# A nanobody against an Lrp/AsnC family regulator

An asparagine near the end of a helix sits in the middle of this site, where its side chain can both give and accept hydrogen bonds. It belongs to the target, an Lrp/AsnC family transcriptional regulator from the TACK group of archaea, and the sequence used may cover only one domain. The binder is a 121-residue nanobody. Every structure and every effect on binding described here comes from computation, with nothing measured.

Target sequence: MEEKIVAYALLNISVGKEYDVINKLNTIENVAEAHIVYGEYDVVIKIEAPTLKSLEKTVMAIRKIPGVIRSTTLIST

Starting nanobody: QVQLVESGGGLVQAGGSLRLSCAASGFTSSVTATHWYRQAPGKEREWVAAISSIDGYTHYADSVKGRFTISRDNAKNTVYLQMNSLKPEDTAVYYCNVKELTPSGRFERYWGQGTQVTVSA

Predicted structure:
Amino acid sequence: MEEKIVAYALLNISVGKEYDVINKLNTIENVAEAHIVYGEYDVVIKIEAPTLKSLEKTVMAIRKIPGVIRSTTLIST
Amino acid sequence: QVQLVESGGGLVQAGGSLRLSCAASGFTSSVTATHWYRQAPGKEREWVAAISSIDGYTHYADSVKGRFTISRDNAKNTVYLQMNSLKPEDTAVYYCNVKELTPSGRFERYWGQGTQVTVSA
Repeated sequence: MEEKIVAYALLNISVGKEYDVINKLNTIENVAEAHIVYGEYDVVIKIEAPTLKSLEKTVMAIRKIPGVIRSTTLIST
Repeated sequence: QVQLVESGGGLVQAGGSLRLSCAASGFTSSVTATHWYRQAPGKEREWVAAISSIDGYTHYADSVKGRFTISRDNAKNTVYLQMNSLKPEDTAVYYCNVKELTPSGRFERYWGQGTQVTVSA
């Protein structure tokens, strides 16, 4: 069994769209957690992907969600 | 309490169509999404498609885009997977998987028992 790649996506969201985005994150396969946070970012997402290719597809899918202004991805080692 | 029942599987010739159903009950939250997965003998489970229970937002795997359509019937708490232009490589056990957002921010997953789809040449 190969180890999954863990990454965190830090999102800035259009005002009032946080729950809309979180509802849509539910449709993205590799998204394991989503948290509304206070500070520079609005939502923090934990991603668990089996390959780097699937991680890239997951990140692109997140960025396409209506309401996502910006996404920064941090890959865990 | 959570119950997922898949149905609609069967044997069909290549080029044919099937519609799978996933009937869900027992959830206490409306914040869910239904996913379909499939697993062919000797292969890893493969994600196929997903739909949001809230607004119907959808995703598809590249391998099924244009051939499969996921939809929902809110009155029946049922999600459908319409499979057209079926190929022998679509042969697999198809699983319904519901993701529910918990108050802690984790997505919890619930699985059905699976329904067999066999596509003959």

Residues are numbered sequentially along each chain, without an antibody numbering scheme. The central asparagine is the target's Asn26. The nanobody's CDR1 and CDR2 loops lie against its helix, while CDR3 runs along a neighbouring strand. Each variant makes one change to the incumbent, the best design so far, and is compared with it.

## The CDR2 and CDR3 flanks

The first variant changes tyrosine 57 to glutamine in CDR2. The tyrosine rests against the target's Lys24, Ile65 and Pro66. This change is predicted to diminish binding sharply, and the starting design remains the incumbent. No reliable model of the complex emerges, so there are no new contacts to read. A narrow, polar glutamine is plausibly a poor substitute for a ring lying across a mostly nonpolar patch.

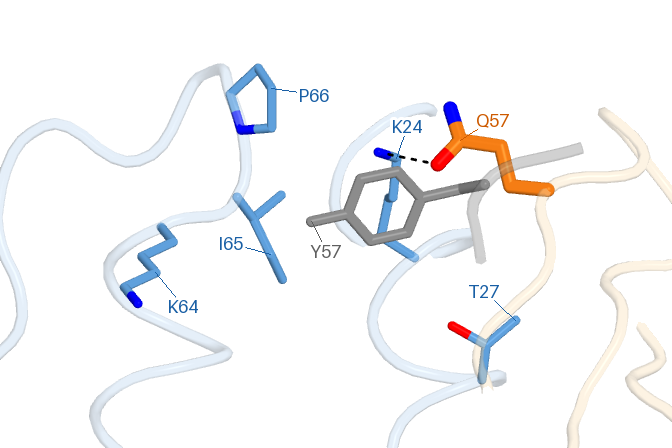
Tyrosine 57 to glutamine near the target's Lys24, Ile65 and Pro66, with the old side chain in gray, the new one in orange and target residues in blue. Each close-up shows one of several predicted models, with close polar atoms joined by dashes; the text counts only contacts that most of the models share.

On the other flank, arginine 106 to asparagine alters a CDR3 residue that lies against the target's Glu33. Predicted binding diminishes, and the change is dropped. Asn106 still meets Glu33, and the binder's Lys99 gains contact with Asn26, so the contacts offer little explanation. The short amide may cover the glutamate less well, or complement its charge less well.

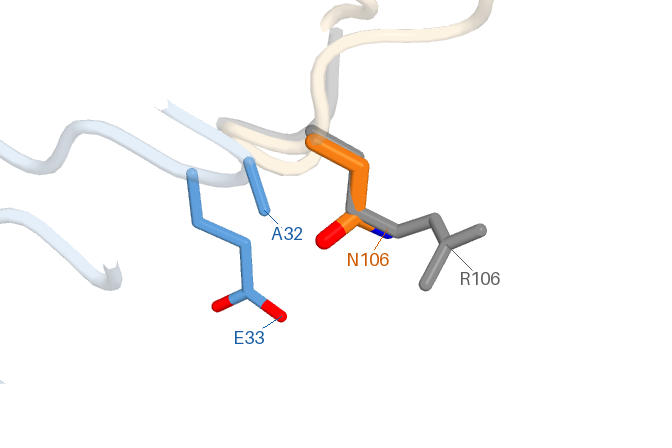
Arginine 106 to asparagine beside the target's Ala32 and Glu33.

## Around the target's Asn26

Leucine 101 to serine replaces a CDR3 side chain that only grazes the target's Ile22 and Asn26. The change is predicted to boost binding, and this variant becomes the incumbent. Ser101 forms a hydrogen bond to Asn26, and the binder's Lys99 settles against the same residue. Meanwhile the binder's Val31 loses its backbone hydrogen bond to Asn26, and its Phe107 loses contact with the target's Glu33. A hydroxyl that pairs with the amide is probably worth more here than a hydrocarbon that hardly reaches the surface.

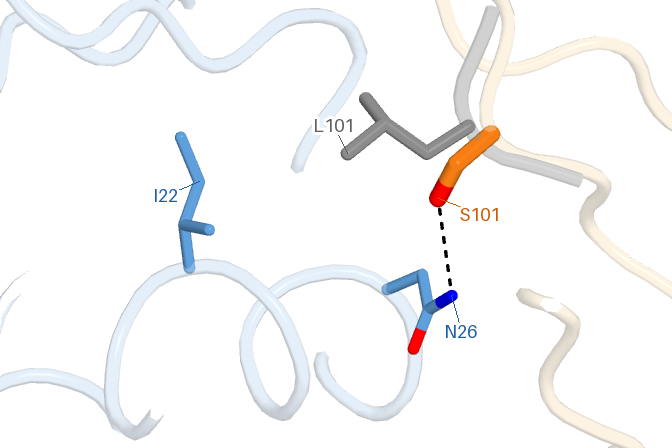
Leucine 101 to serine near the target's Ile22 and Asn26.

In CDR1, alanine 33 to glycine removes a methyl group that sits against the target's Asn26 and Thr27. A boost in binding is predicted, so Gly33 joins Ser101 in the incumbent. The packing gives way to a hydrogen bond from the glycine backbone to Asn26. Removing the methyl likely lets the main chain approach or turn toward the asparagine, which would explain how less side chain can make a better fit.

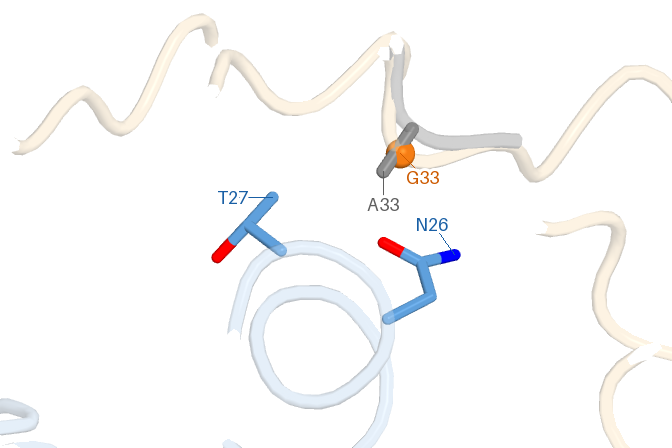
Alanine 33 to glycine beside the target's Asn26 and Thr27.

Nearby, valine 31 to asparagine changes a binder residue that now only brushes the target's Asn23 and Asn26. This is predicted to boost binding, and the incumbent takes up Asn31 alongside Gly33 and Ser101. The new side chain makes hydrogen bonds to both target asparagines. Amides make good partners for each other because each carries a donor and an acceptor, and that match is the likely source of the gain.

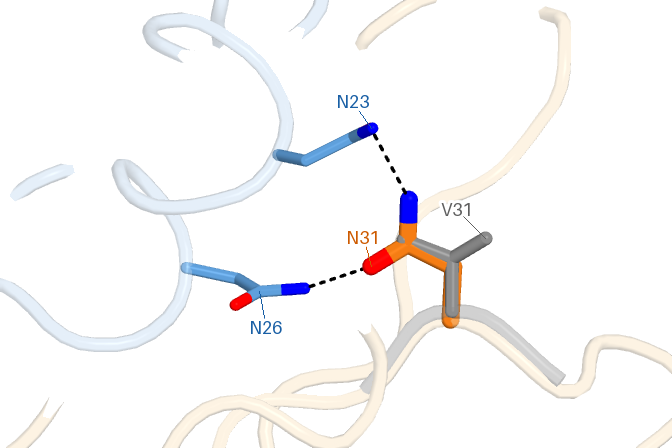
Valine 31 to asparagine facing the target's Asn23 and Asn26.

Threonine 32 to lysine follows in the same loop, at a position with only glancing contact with the target's Asn26. Predicted binding is essentially unchanged, and the incumbent keeps its threonine. The lysine is just as loosely engaged. Elsewhere, the binder's Tyr37 loses a hydrogen bond to the target's Glu29, and its Arg109 loses a salt bridge to Glu48. Since the outcome holds steady, neither link appears essential.

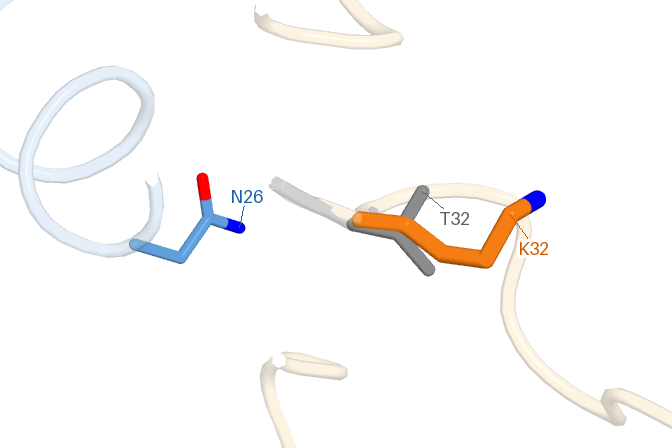
Threonine 32 to lysine near the target's Asn26.

## The strand edge and the helix face

Phenylalanine 107 to methionine changes a deeply engaged CDR3 residue. The ring lies against the target's Leu25, Asn26, Val31, Ala32 and Ala34, while its backbone forms a hydrogen bond with that of Ala32. The change is predicted to diminish binding and is not kept. Met107 preserves the backbone link but no longer reaches Asn26 or Ala34. CDR1 also rearranges, gaining contacts with the helix but losing the bond from Gly33 to Asn26. A slender, flexible chain probably fills this space between helix and strand less completely than a flat ring.

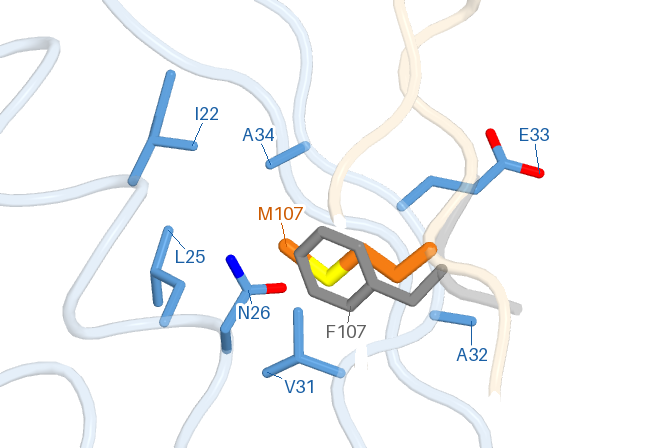
Phenylalanine 107 to methionine among the target's Leu25, Asn26, Val31, Ala32 and Ala34.

Alanine 50 to glutamine lengthens a CDR2 side chain whose methyl group rests on the target's Thr27. Binding is predicted to diminish greatly, so the alanine stays. Gln50 still contacts Thr27 and adds a hydrogen bond to its backbone. However, the binder's His59 loses its hydrogen bonds to Thr27, and the binder's His35 loses contact with Ile28. These shifts suggest crowding, with the larger side chain disturbing a close fit by more than its new bond can repay.

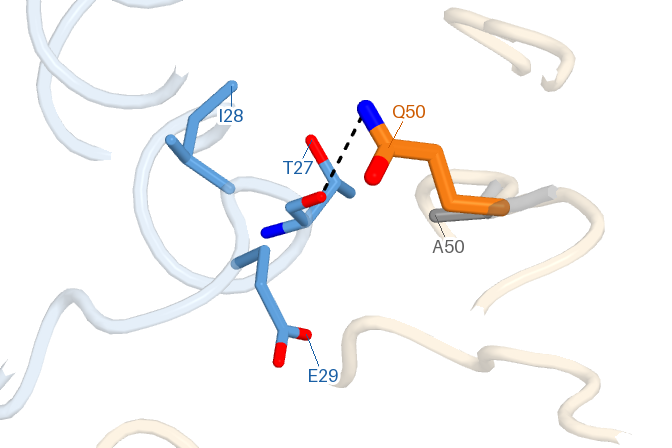
Alanine 50 to glutamine beside the target's Thr27, Ile28 and Glu29.

Back in CDR3, proline 103 to arginine changes a residue with no lasting contact with the target. It makes little difference to predicted binding, and the incumbent stands. The arginine finds no steady partner either, and the salt bridge from the binder's Arg109 to Glu48 again disappears. The position seems too far from the surface for an added charge to matter.

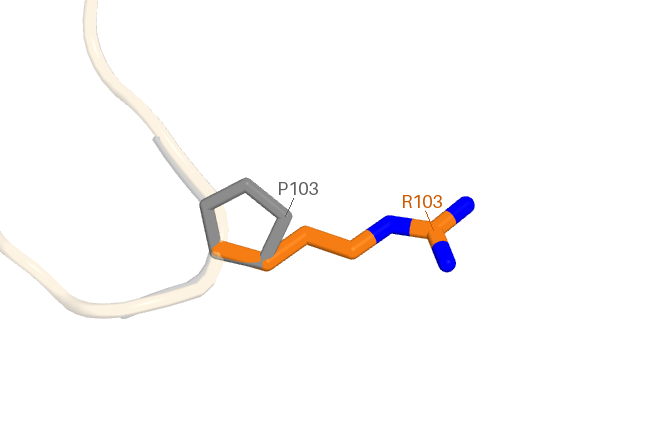
Proline 103 to arginine, with no target residue near enough to be drawn.

Isoleucine 51 to leucine swaps isomers at a CDR2 position that scarcely meets the target's Thr27. The prediction is for about the same binding, and Ile51 is retained. Leucine makes the same faint contact and nothing else shifts. This side chain probably serves the nanobody's own fold more than the interface.

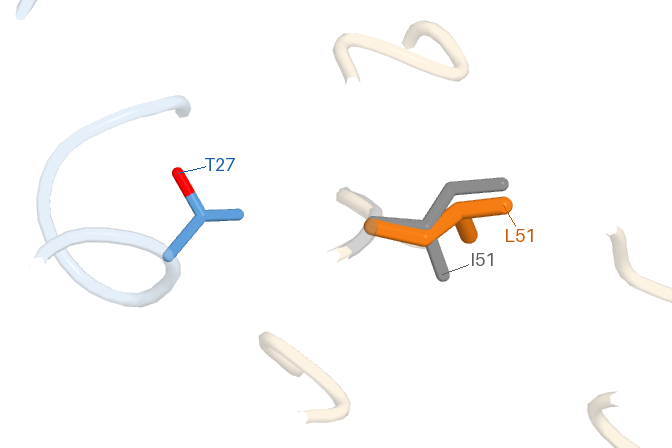
Isoleucine 51 to leucine near the target's Thr27.

Aspartate 55 to leucine, also in CDR2, replaces the salt-bridge partner of the target's Lys24. A steep drop in binding is predicted, and the variant is set aside. Leu55 lies against the target's Asp20, Asn23 and Lys24 but cannot pair with a charge. Neighbouring contacts reshuffle: the binder's Ser52 gains a hydrogen bond to Asn23, Ile54 leaves that residue, and Gly33 loses its bond to Asn26. The likely cost is the lost charge pair, together with a nonpolar group placed on a very polar stretch of helix.

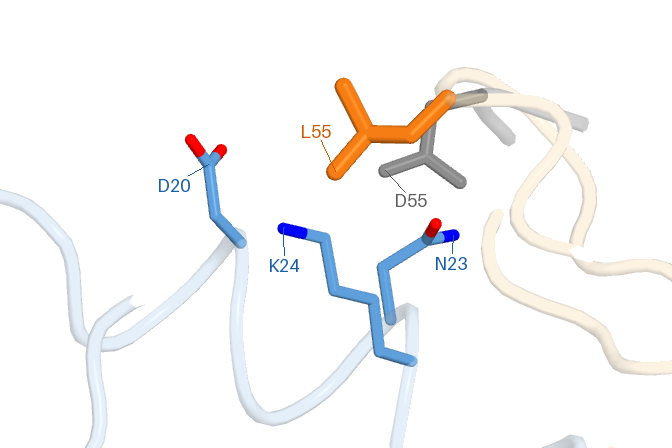
Aspartate 55 to leucine beside the target's Asp20, Asn23 and Lys24.

Phenylalanine 107 to tryptophan enlarges the ring that sits among the target's Leu25, Asn26, Val31, Ala32 and Ala34. This is predicted to diminish binding severely, and the incumbent is unchanged. Trp107 keeps the backbone bond to Ala32 but no longer packs against that residue, and the binder's Gly33 loses its bond to Asn26. Those losses look modest for so large an effect. The indole may be too bulky to sit here without straining the surrounding fit, in which case aromatic character alone is not enough.

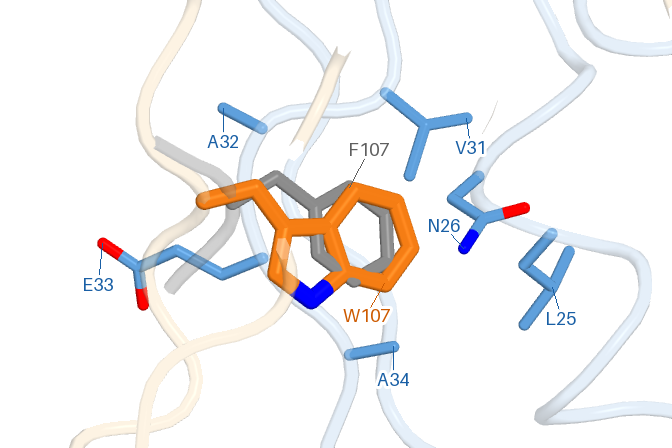
Tryptophan replacing phenylalanine 107 among the target's Leu25, Asn26, Val31, Ala32 and Ala34.

Alanine 50 to isoleucine puts a branched hydrocarbon where the methyl group meets the target's Thr27. The change is predicted to diminish binding heavily and is discarded. The complex cannot be modelled with confidence, leaving no contacts to inspect. Because polar glutamine and nonpolar isoleucine both fare badly, size is a more likely cause than polarity.

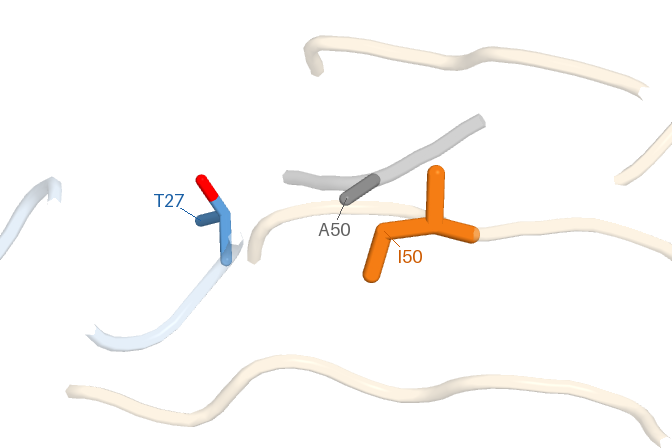
Alanine 50 to isoleucine next to the target's Thr27.

## CDR contacts along the helix and strand

Asparagine 31 to isoleucine replaces the CDR1 amide that forms hydrogen bonds with the target's Asn23 and Asn26. Predicted binding diminishes, so Asn31 remains. Isoleucine only skims the two asparagines, much as valine did. The more distant polar links to Glu29 and Glu48 also lapse, but they did so without penalty in the Lys32 variant. The missing hydrogen bonds at position 31 are therefore the better explanation.

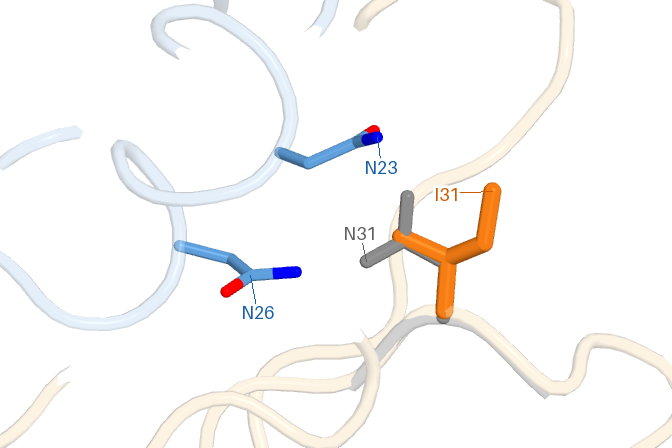
Asparagine 31 to isoleucine facing the target's Asn23 and Asn26.

Arginine 106 to histidine returns to the CDR3 side chain lying against the target's Glu33. Binding is predicted to hold steady, and the incumbent keeps arginine. His106 makes the same contact, with no shifts elsewhere. Histidine is mostly uncharged at neutral pH, so a full positive charge seems unnecessary. Its ring may supply coverage that the smaller asparagine lacks, although the contacts do not distinguish them.

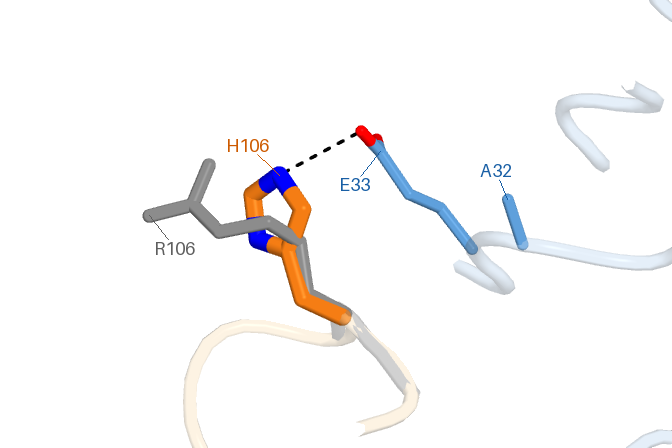
Arginine 106 to histidine beside the target's Ala32 and Glu33.

Phenylalanine 107 to leucine puts a smaller, branched side chain in place of the ring spanning the target's Leu25, Asn26, Val31, Ala32 and Ala34. The variant is predicted to diminish binding and goes no further. Leu107 maintains the backbone bond to Ala32 but falls short of Leu25 and Ala34. Taken together, the variants at this position suggest a shape requirement: leucine and methionine underfill the space, while tryptophan overfills it.

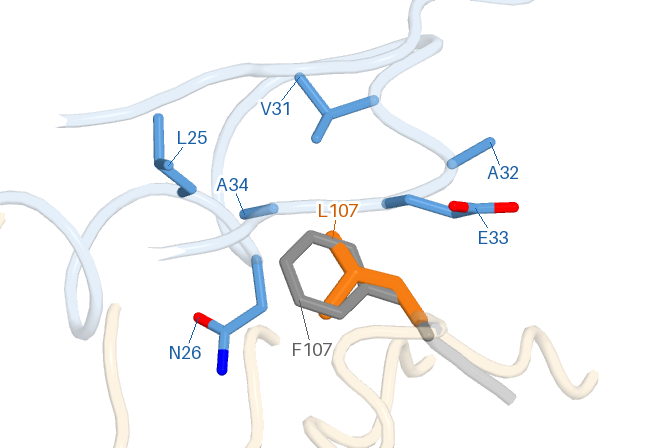
Phenylalanine 107 to leucine among the target's Leu25, Asn26, Val31, Ala32 and Ala34.

Tyrosine 57 to arginine replaces the CDR2 ring that covers the target's Lys24, Ile65 and Pro66. The predicted effect is to diminish binding substantially, and Tyr57 stays. Arg57 touches only Lys24, leaving the isoleucine and proline uncovered, while the binder's His35 and His59 both lose contact with Ile28. As with glutamine, the loss of a broad ring over the nonpolar patch is the probable cause. A positive charge beside the lysine may add to the cost.

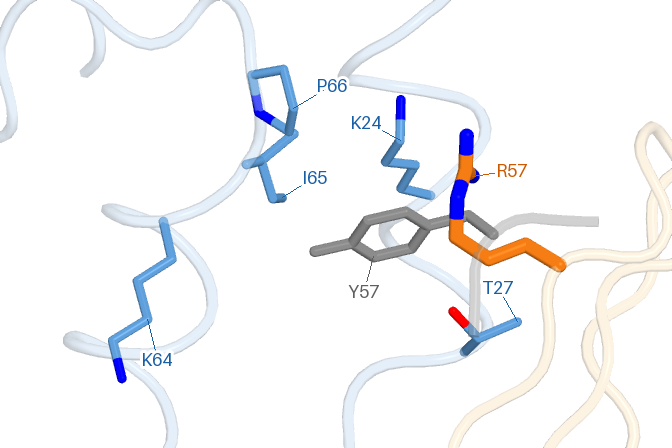
Tyrosine 57 to arginine near the target's Lys24, Ile65 and Pro66.

Alanine 50 to threonine adds a hydroxyl and a methyl to the small side chain resting on the target's Thr27. Binding is predicted to diminish by a wide margin, and the alanine is kept. Thr50 still meets Thr27, while the binder's His35 loses Ile28 and its Arg109 loses Glu48. These small shifts do not account for the size of the drop. Still, every larger residue tried here fares badly, which points to very little spare room.

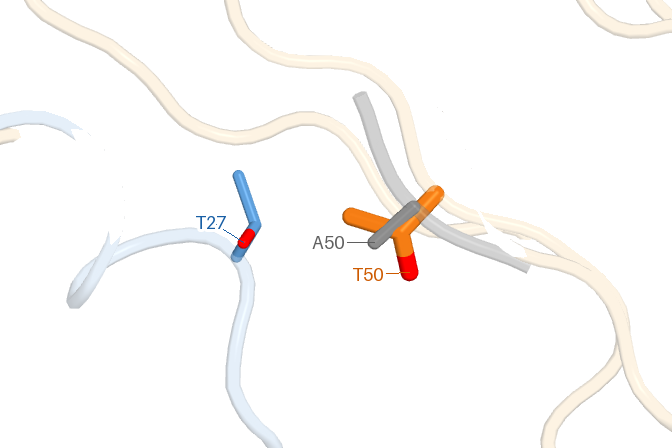
Alanine 50 to threonine next to the target's Thr27.

Histidine 59 to leucine changes a CDR2 residue that lies against the target's Thr27 and Ile28 and forms hydrogen bonds to the threonine's side chain and backbone. Predicted binding hardly moves, and the incumbent stands. Leu59 keeps only the packing on Thr27, and the links from the binder's His35 to Ile28 and Arg109 to Glu48 disappear too. The histidine's hydrogen bonds seem to bring little net benefit, perhaps because water can replace them. Their loss in the Gln50 variant was thus more likely a sign of crowding than the main cost.

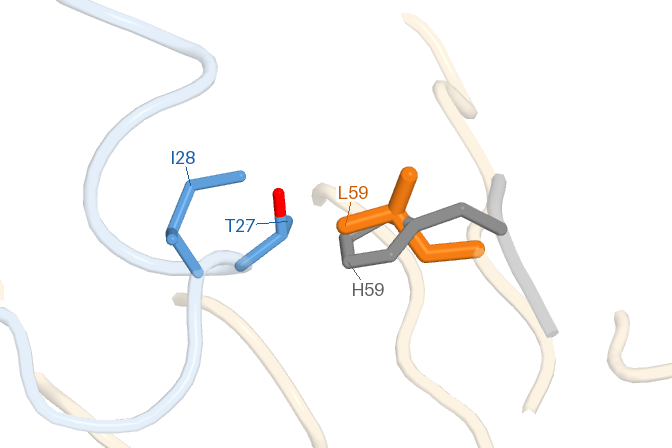
Histidine 59 to leucine beside the target's Thr27 and Ile28.

## What the target wants

The best design overall carries three changes: leucine 101 to serine, alanine 33 to glycine and valine 31 to asparagine. Together they are predicted to boost binding greatly over the starting nanobody, and the interface is modelled with confidence.

Final nanobody: QVQLVESGGGLVQAGGSLRLSCAASGFTSSNTGTHWYRQAPGKEREWVAAISSIDGYTHYADSVKGRFTISRDNAKNTVYLQMNSLKPEDTAVYYCNVKESTPSGRFERYWGQGTQVTVSA

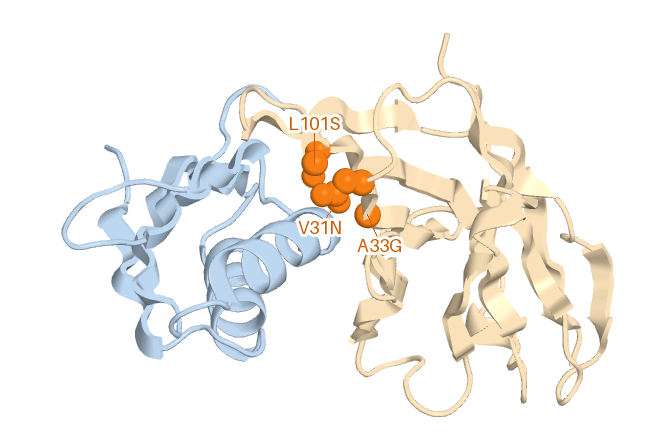
The whole final complex, with the target in pale blue, the nanobody in pale orange and the side chains that differ from the start as orange spheres.

The predictions favor surrounding the target's Asn26 with compact hydrogen-bonding partners. On the binder, that means serine at 101, the backbone of glycine at 33, and asparagine at 31, which also reaches the target's Asn23. The branched hydrocarbons tried at 31 and 101 barely engage this polar surface.

Around that center, the predictions favor keeping the binder's Phe107 fitted between helix and strand, Tyr57 across the target's Ile65 and Pro66, and Asp55 paired with the target's Lys24. Binder position 50 needs to stay as small as alanine against the target's Thr27. Position 106 accepts arginine or histidine beside the target's Glu33, but does less well with asparagine. Binder positions 32, 51, 59 and 103 each tolerate the one alternative tried, without gain.

The changes to avoid, by these predictions, are added bulk at 50, a nonpolar residue in place of the charge at 55, a flexible polar chain in place of the ring at 57, and a side chain either larger or slimmer than phenylalanine at 107.